# Designing a nanobody against a nicotinate-nucleotide adenylyltransferase

An arginine on one of the target's helices stands out in a site otherwise rich in serines and acidic side chains. The target is a probable nicotinate-nucleotide adenylyltransferase from Endomicrobium trichonymphae, and the binder is a 118-residue nanobody.

Target sequence: MHKVAIFGGSFDPVHKSHIQIAKLAFKSLDLKKMIFVIAYTPPHKTKQYAYIEDRISMLKLATGNMQKTEISLYEAQKLETVYSYQTLDYFNSLYPEDEIYMVIGSDSLLDLPIWNNIDYMAGRYKFIVAKRHGFDEVNKNVKYLDRCVFIDKETEDISSTEIRRLVKEDYKKAVSMLNKKVYNYIIQNGLYK

Starting nanobody: QVQLQESGGGLVQAGGSLRLSCAASGSITSGYIMGWYRQAPGKEREFVAAIEYKGNAEYADSVKGRFTISRDNAKNTVYLQMNSLKPEDTAVYYCAVRNVLTDLVVYWGQGTQVTVSS

Modelled complex:
């Protein structure tokens, strides 16, 4: 029995904290595979957001040197919002002999009890919990802690929202938050202007 | 599920101002971005503004310089100050909460109507 991790998000753009979390998860759990699941977003073009094709390209650039990683379009191809349990069930059907883990931030633990179908999810799947920089220790009375594996190192406090702003206003700071190849892709394709 | 309650919408003349508020029924920690989207009749919902726990803000180009987003973390409340309103700003305004790590909206409000008359 091996371990497969699911890391969902828009990745708009993918940044250093995403990659740091992935690398720490591989170290901590000896993962067979990590699958980056690009979320569906409604089709519209603004200079503020990237189309799916650009997000795929940036994610490939950021993960290209990482062994045992894949990119999935399962959610993006649904053309609608997909609940986390549906995504995990899909990957469980592909890896029925493996343990399925979902990557979450430590601040999501307070909200777990209200997630759609959470008792079902927590009964079948486990969570990899990434400790965000500046986040205080998790309350140990949170329901489902027995289903969580904590990454013991803090990750950088980076957000795609801040990067999208900084590309317009302070590109040197933006480049410090991104893989170099991803930064070059953003500039070459005029993203987030 | 966290409930988001918008207020402050209404009818205003072009050039006027409104202040929207959105209070969350539960704690919104530093792992969440609070923001506003809007939807005019017959159009797709579009991004307006968002603000991180630390105060970093992002604005759609169409509202930049006219709208200001702010956040009171102790009250789990986000505000949108809308100045120099135009008829094109007429829409239902939805409060939204996004997860910082995934950048996806996880909670939506029910919306508040803003109508800007010429």
């Amino acid at each position: 029995m091996h371990k497969v991790a699911i890391f969902g998000g828009s990745f708009d753009p993918v940044h250093k904290s995403h990659i740091q979390i992935a690398k720490l998860a591989f170290k901590s759990l000896d993962l067979k595979k990590m699958i980056f699941v690009i979320a569906y977003t409604p089709p519209h073009k603004t200079k503020q957001y990237a189309y799916i094709e650009d997000r795929i390209s940036m994610l490939k650039l950021a993960t290209g040197n990482m062994q045992k990683t894949e990119i999935s379009l399962y959610e993006a191809q649904k053309l609608e919002t997909v609940y986390s349990y549906q995504t995990l069930d899909y990957f469980n059907s592909l890896y029925p002999e493996d343990e399925i883990y979902m990557v979450i931030g430590s601040d999501s633990l307070l909200d777990l009890p209200i997630w759609n179908n959470i008792d079902y999810m927590a009964g079948r799947y486990k969570f990899i919990v990434a400790k965000r920089h500046g986040f205080d220790e998790v309350n140990k009375n949170v329901k489902y802690l027995d289903r969580c594996v904590f990454i013991d190192k803090e990750t950088e406090d980076i957000s795609s929202t801040e990067i999208r702003r900084l590309v317009k206003e302070d590109y040197k700071k933006a480049v410090s938050m991104l893989n170099k190849k991803v930064y070059n892709y953003i500039i070459q394709n005029g993203l987030y202007k | 599920q966290v409930q988001l309650q918008e207020s402050g919408g209404g009818l205003v003349q072009a050039g006027g101002s409104l202040r929207l508020s959105c209070a969350a029924s539960g704690s919104i920690t530093s792992g969440y971005i609070m923001g506003w989207y809007r939807q005019a009749p017959g159009k797709e919902r579009e991004f307006v503004a968002a603000i991180e726990y630390k105060g970093n803000a992002e604005y759609a180009d169409s509202v930049k310089g006219r709208f200001t987003i702010s956040r009171d973390n102790a009250k789990n409340t986000v505000y949108l100050q809308m100045n120099s309103l135009k008829p094109e700003d007429t829409a239902v305004y939805y409060c939204a909460v996004r997860n910082v790590l995934t950048d996806l909206v996880v909670y939506w409000g029910q919306g508040t109507q803003v109508t800007v008359s010429s």

All structures and binding outcomes here are computed predictions, with no assay behind them. Numbering is sequential along each chain and follows no antibody scheme. Each candidate makes replacements in the parent sequence, the best nanobody so far, and only improvements carry forward.

## Candidate 1: I33Y+E58Q

I33 in CDR1 and E58 in CDR2 both rest against target T161, and E58 forms a salt bridge with target R164. Against the parent sequence, the variant is predicted to bind more weakly.

Q58 loses the bridge, while Y33 takes over binder E52's hydrogen bond to target S159. The missing charge pair is a plausible cause, though neither replacement is tested alone.

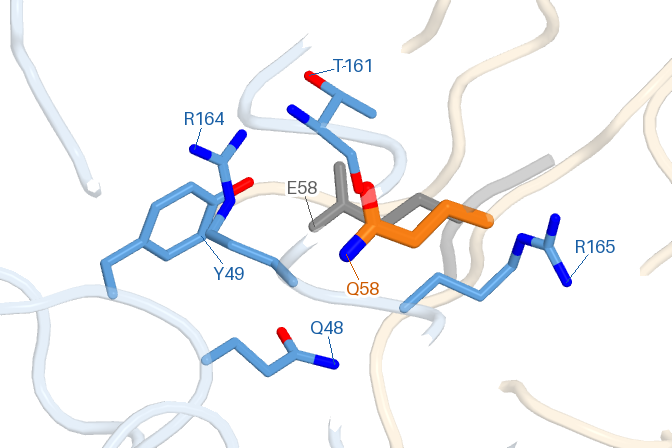
E58Q near target T161 and R164, with the old side chain gray, the new one orange and target residues blue. These views use one predicted model apiece and draw its polar contacts as dashes; the text counts only contacts that most of the models share.

## Candidate 2: L104N

L104 in CDR3 lies against target S10 and A39. The predicted outcome is a loss of binding.

The pose shifts, and N104 only grazes target E75, S84 and M102. A polar amide probably cannot reproduce leucine's packing.

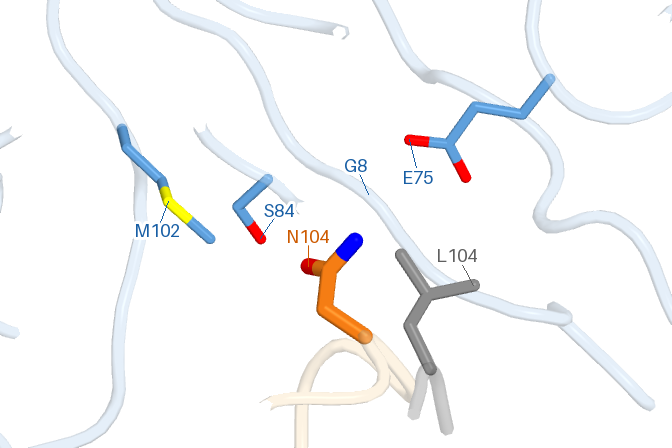
L104N near target E75, S84 and M102, with the old binder laid onto the new pose.

## Candidate 3: S30D+D103R

S30 in CDR1 brushes target F135, while D103 in CDR3 hydrogen-bonds to target T161 and pairs with target R164. With both replacements, the nanobody is expected to bind far more loosely.

No reliable pose emerges. An arginine facing target R164 would likely be repelled, although S30D may contribute.

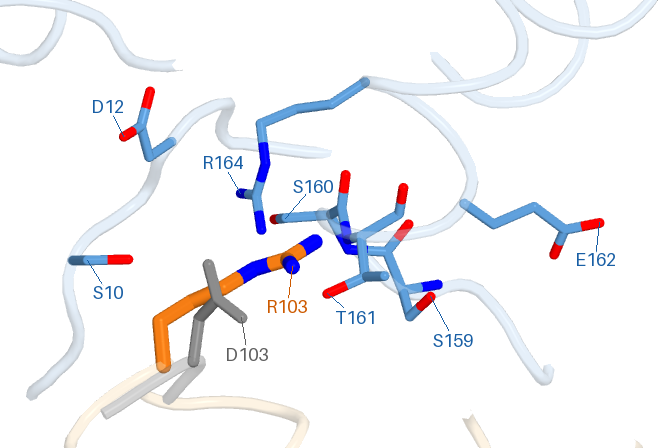
D103R laid onto the earlier pose, near target T161 and R164.

## Candidate 4: T102S+D103N

T102 in CDR3 hydrogen-bonds through its backbone to target S10, next to D103's bridge with target R164. Compared with the parent sequence, predicted binding is far weaker.

The nanobody cannot be placed with confidence. Asparagine keeps aspartate's shape without its charge, suggesting that charge matters, but threonine's lost methyl could count too.

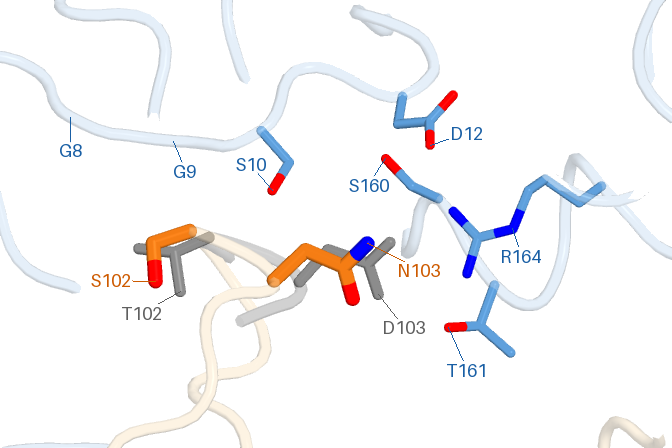
T102S+D103N near target S10, T161 and R164.

## Candidate 5: N99T+D103M

N99 in CDR3 hydrogen-bonds to target S108, and D103 engages target T161 and R164. The computed outcome is a loss of binding.

In a shifted pose, T99 meets target W115 and M103 meets target S10. This packing apparently fails to repay the lost polar contacts.

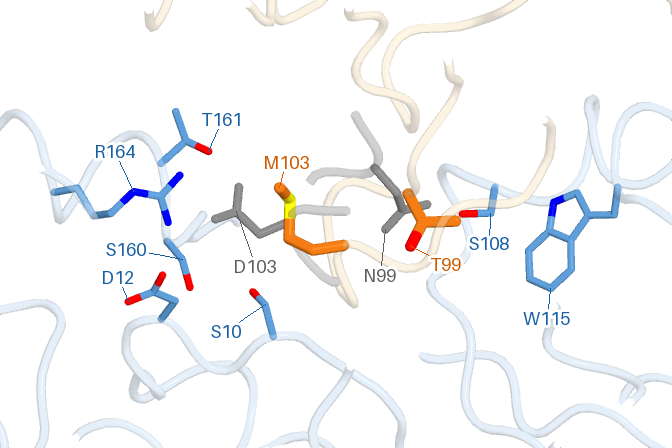
N99T+D103M near target S10, S108, W115 and R164.

## Candidate 6: S27Q+Y32K

In CDR1, S27 has no lasting target contact, while Y32 leans on target D111 and hydrogen-bonds to it. With these replacements, the nanobody is predicted to bind more tightly, and this becomes the parent sequence.

K32 forms salt bridges with target D107 and D111 and hydrogen-bonds to the former's backbone. Q27 stays unengaged, so a cation meeting this acidic patch is the likelier explanation.

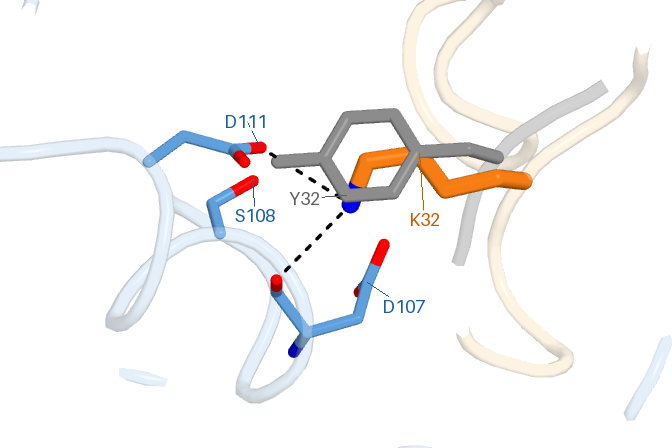
Y32K beside target D107, S108 and D111.

## Candidate 7: E52D

E52 in CDR2 hydrogen-bonds to target S159 and the backbone of target E162, but sits near the latter's negative charge. The variant is modelled to bind tighter than the parent sequence and replaces it.

D52 keeps the serine bond and settles against target T161, while binder N56 gains packing with target E162 and R165. The shorter acid probably eases repulsion.

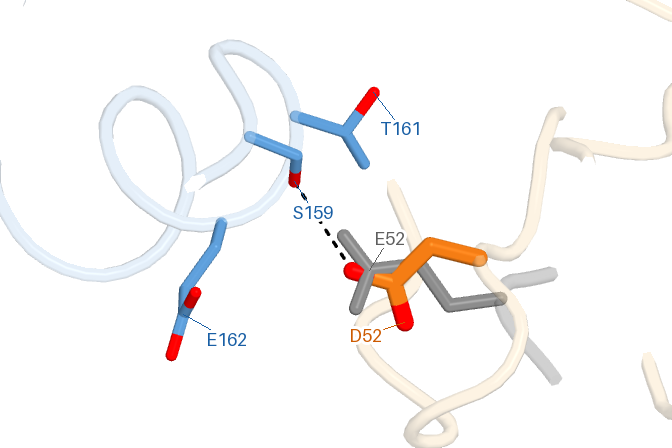
E52D beside target S159, T161 and E162.

## Candidate 8: K54E

K54 in CDR2 bridges to target D157 and E162 and bonds to the former's backbone. The predicted result is a loss of binding.

E54 puts a negative charge near target D157, and binder D52 loses its contacts with target S159 and T161. Attraction has likely become repulsion.

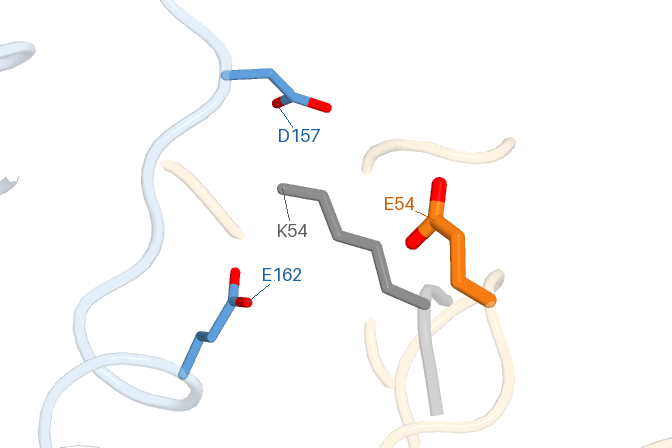
K54E beside target D157 and E162.

## Candidate 9: D103H

D103 still forms its salt bridge with target R164. Once histidine takes its place, the nanobody is expected to bind much more loosely.

There is no dependable pose to inspect. This lone replacement isolates position 103 and supports a need for its negative charge.

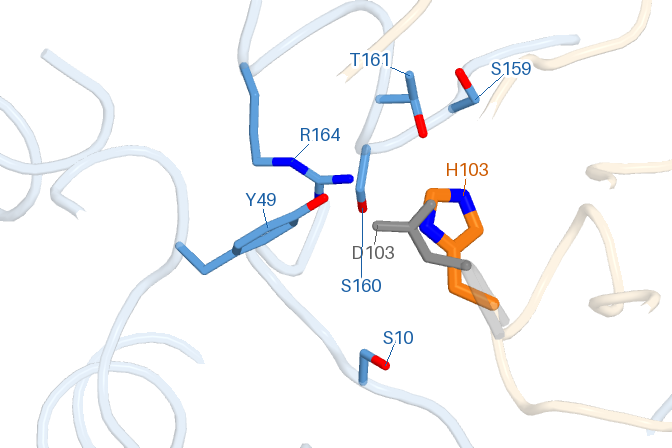
D103H near target S160, T161 and R164.

## Candidate 10: Y53R

Y53 in CDR2 touches target D157 and hydrogen-bonds to it. Variant and parent sequence are predicted to bind about equally, so tyrosine stays.

R53 bridges to target D157, contacts target F135 and bonds to the backbone of target G134. Packing lost by binder D52 and E58 may offset these gains.

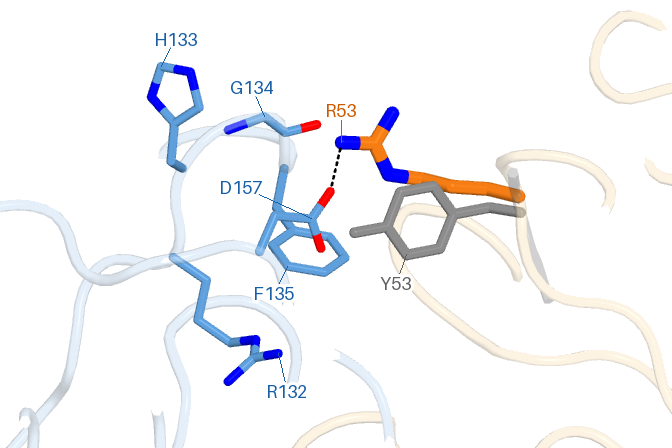
Y53R near target G134, F135 and D157.

## Candidate 11: R98I+V100E

In CDR3, R98 hydrogen-bonds to target Y49 and T161 despite lying near target R164, and V100 rests on target S159. The modelled outcome is a loss of binding.

I98 makes no stable contact. E100 pairs with target R132 but also approaches target D157. Either the lost hydrogen bonds or the new repulsion could be responsible.

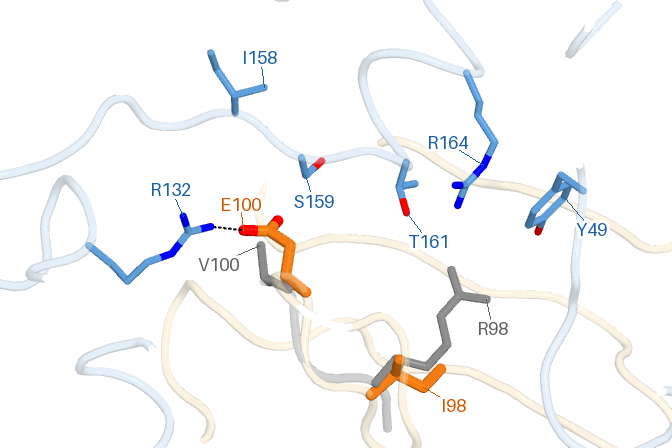
R98I+V100E near target Y49, R132, S159 and T161.

## Candidate 12: I28Q+N99T

I28 in CDR1 has no persistent target contact, and N99 bonds to target S108. With both replaced, the nanobody is predicted to bind much as before, and neither is kept.

Q28 remains unengaged, and T99 only skims target D107, S108 and D111. The asparagine's bond seems dispensable, which points toward D103M as the problem in candidate 5.

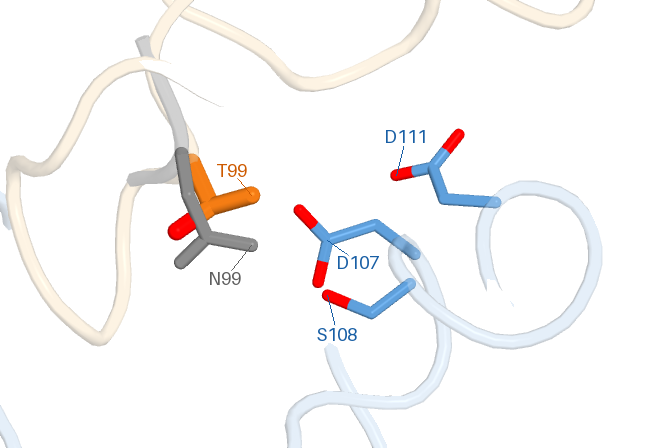
N99T beside target D107, S108 and D111.

## Candidate 13: Y53N+K54R

Y53 and K54 both engage target D157, and K54 also reaches target E162. Computed binding is about level with the parent sequence, which stays.

N53 loses steady contact, while R54 preserves lysine's bridges and backbone bond. A positive charge at 54 appears to matter more than the ring at 53.

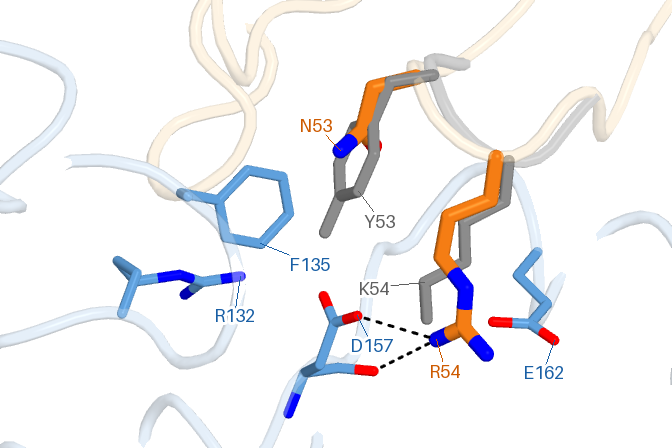
Y53N+K54R near target D157 and E162.

## Candidate 14: K32L+Y53L

K32 bridges to target D111 and bonds to the backbone of target D107, while Y53 contacts target D157. The predicted outcome is a large loss of binding.

L32 scarcely reaches target D111, and L53 holds no contact. Since candidate 13 tolerates losing the tyrosine, removal of the lysine is the likelier cause, though it is not isolated.

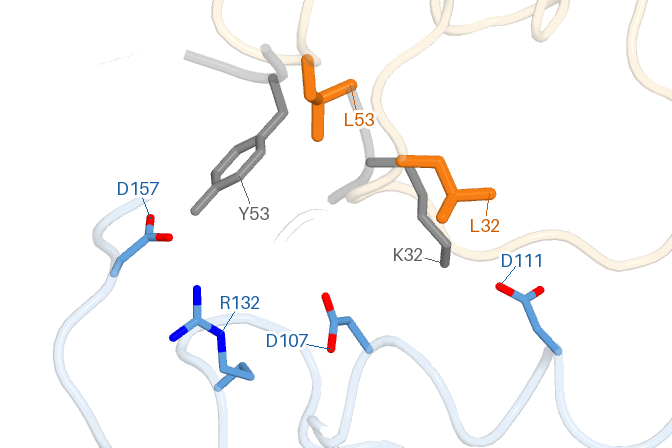
K32L+Y53L near target D107, D111 and D157.

## Candidate 15: I33T+V106S

I33 now only grazes target T161, and V106 in CDR3 sits against target D111. With both replacements, the nanobody is expected to bind more tightly, and they enter the parent sequence.

T33 remains marginal, and S106 makes no steady contact. Elsewhere, binder Q27 engages target L110 and D111, and the backbone of binder G31 bonds to target R132. The smaller side chains may let CDR1 settle closer, but their own contacts do not explain the gain.

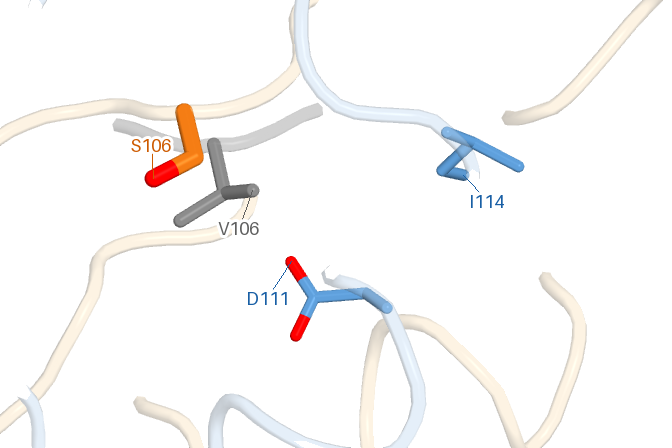
V106S near target D111 and I114.

## Candidate 16: D103W

D103 remains paired with target R164. Relative to the parent sequence, the variant is predicted to bind far more weakly.

No trustworthy pose results. Tryptophan removes the charge, as every replacement tried here does, and its bulk may add crowding.

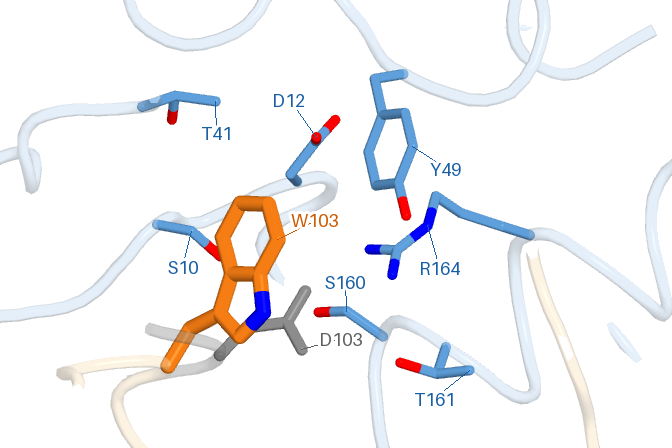
D103W near target S10, Y49 and R164.

## Candidate 17: Y53K+Y107I

Y53 now hydrogen-bonds to target R132 and D157. Y107 in CDR3 lies against target D111 and I114, hydrogen-bonding to the aspartate. The computed outcome is a loss of binding.

K53 bridges to target D157, I107 retains only target I114, and binder Q27 loses its hold on target L110 and D111. Reduced contact along this helix is a plausible cause, but either replacement may contribute.

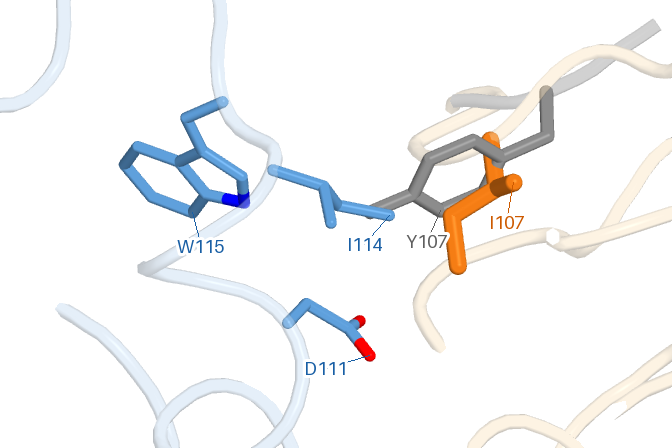
Y107I near target D111, I114 and W115.

## The resulting design

The best design is candidate 15, carrying S27Q+Y32K+I33T+E52D+V106S. It is predicted to bind far better than the starting nanobody, with a confidently modelled interface.

Final sequence: QVQLQESGGGLVQAGGSLRLSCAASGQITSGKTMGWYRQAPGKEREFVAAIDYKGNAEYADSVKGRFTISRDNAKNTVYLQMNSLKPEDTAVYYCAVRNVLTDLVSYWGQGTQVTVSS

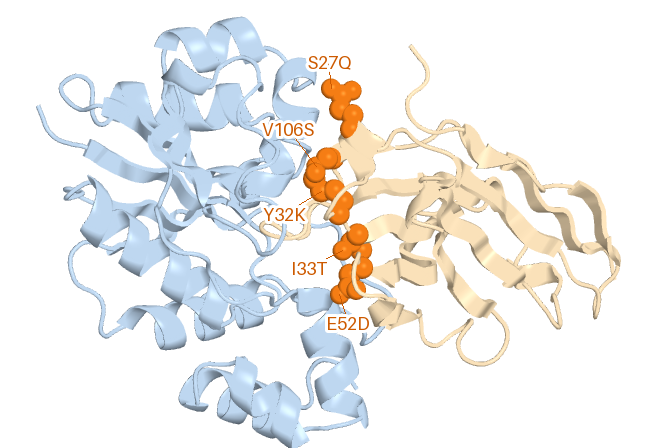
The final complex, with the target pale blue, the binder pale orange and side chains that differ from the start as orange spheres.

## What this target wants

The predictions most consistently favor aspartate at binder position 103, opposite target R164. They also favor lysine at 32 against target D107 and D111, a cation at 54 against target D157 and E162, and the shorter acid, aspartate, at 52 beside target S159.

Around these charges, the favored design places binder L101 against target F7, I21 and I104, a contact no candidate tests directly, and keeps a nonpolar leucine at binder position 104. Binder E58, R98, V100, T102 and Y107 look worth retaining, as do small polar residues at 33 and 106, although this evidence comes from paired replacements. Positions 28, 53 and 99 appear more tolerant.

The predictions argue against neutral or positive residues at 103, an acid at 54, a polar amide at 104 and, probably, a hydrophobic residue at 32. An added salt bridge alone, as at position 53, need not improve predicted binding.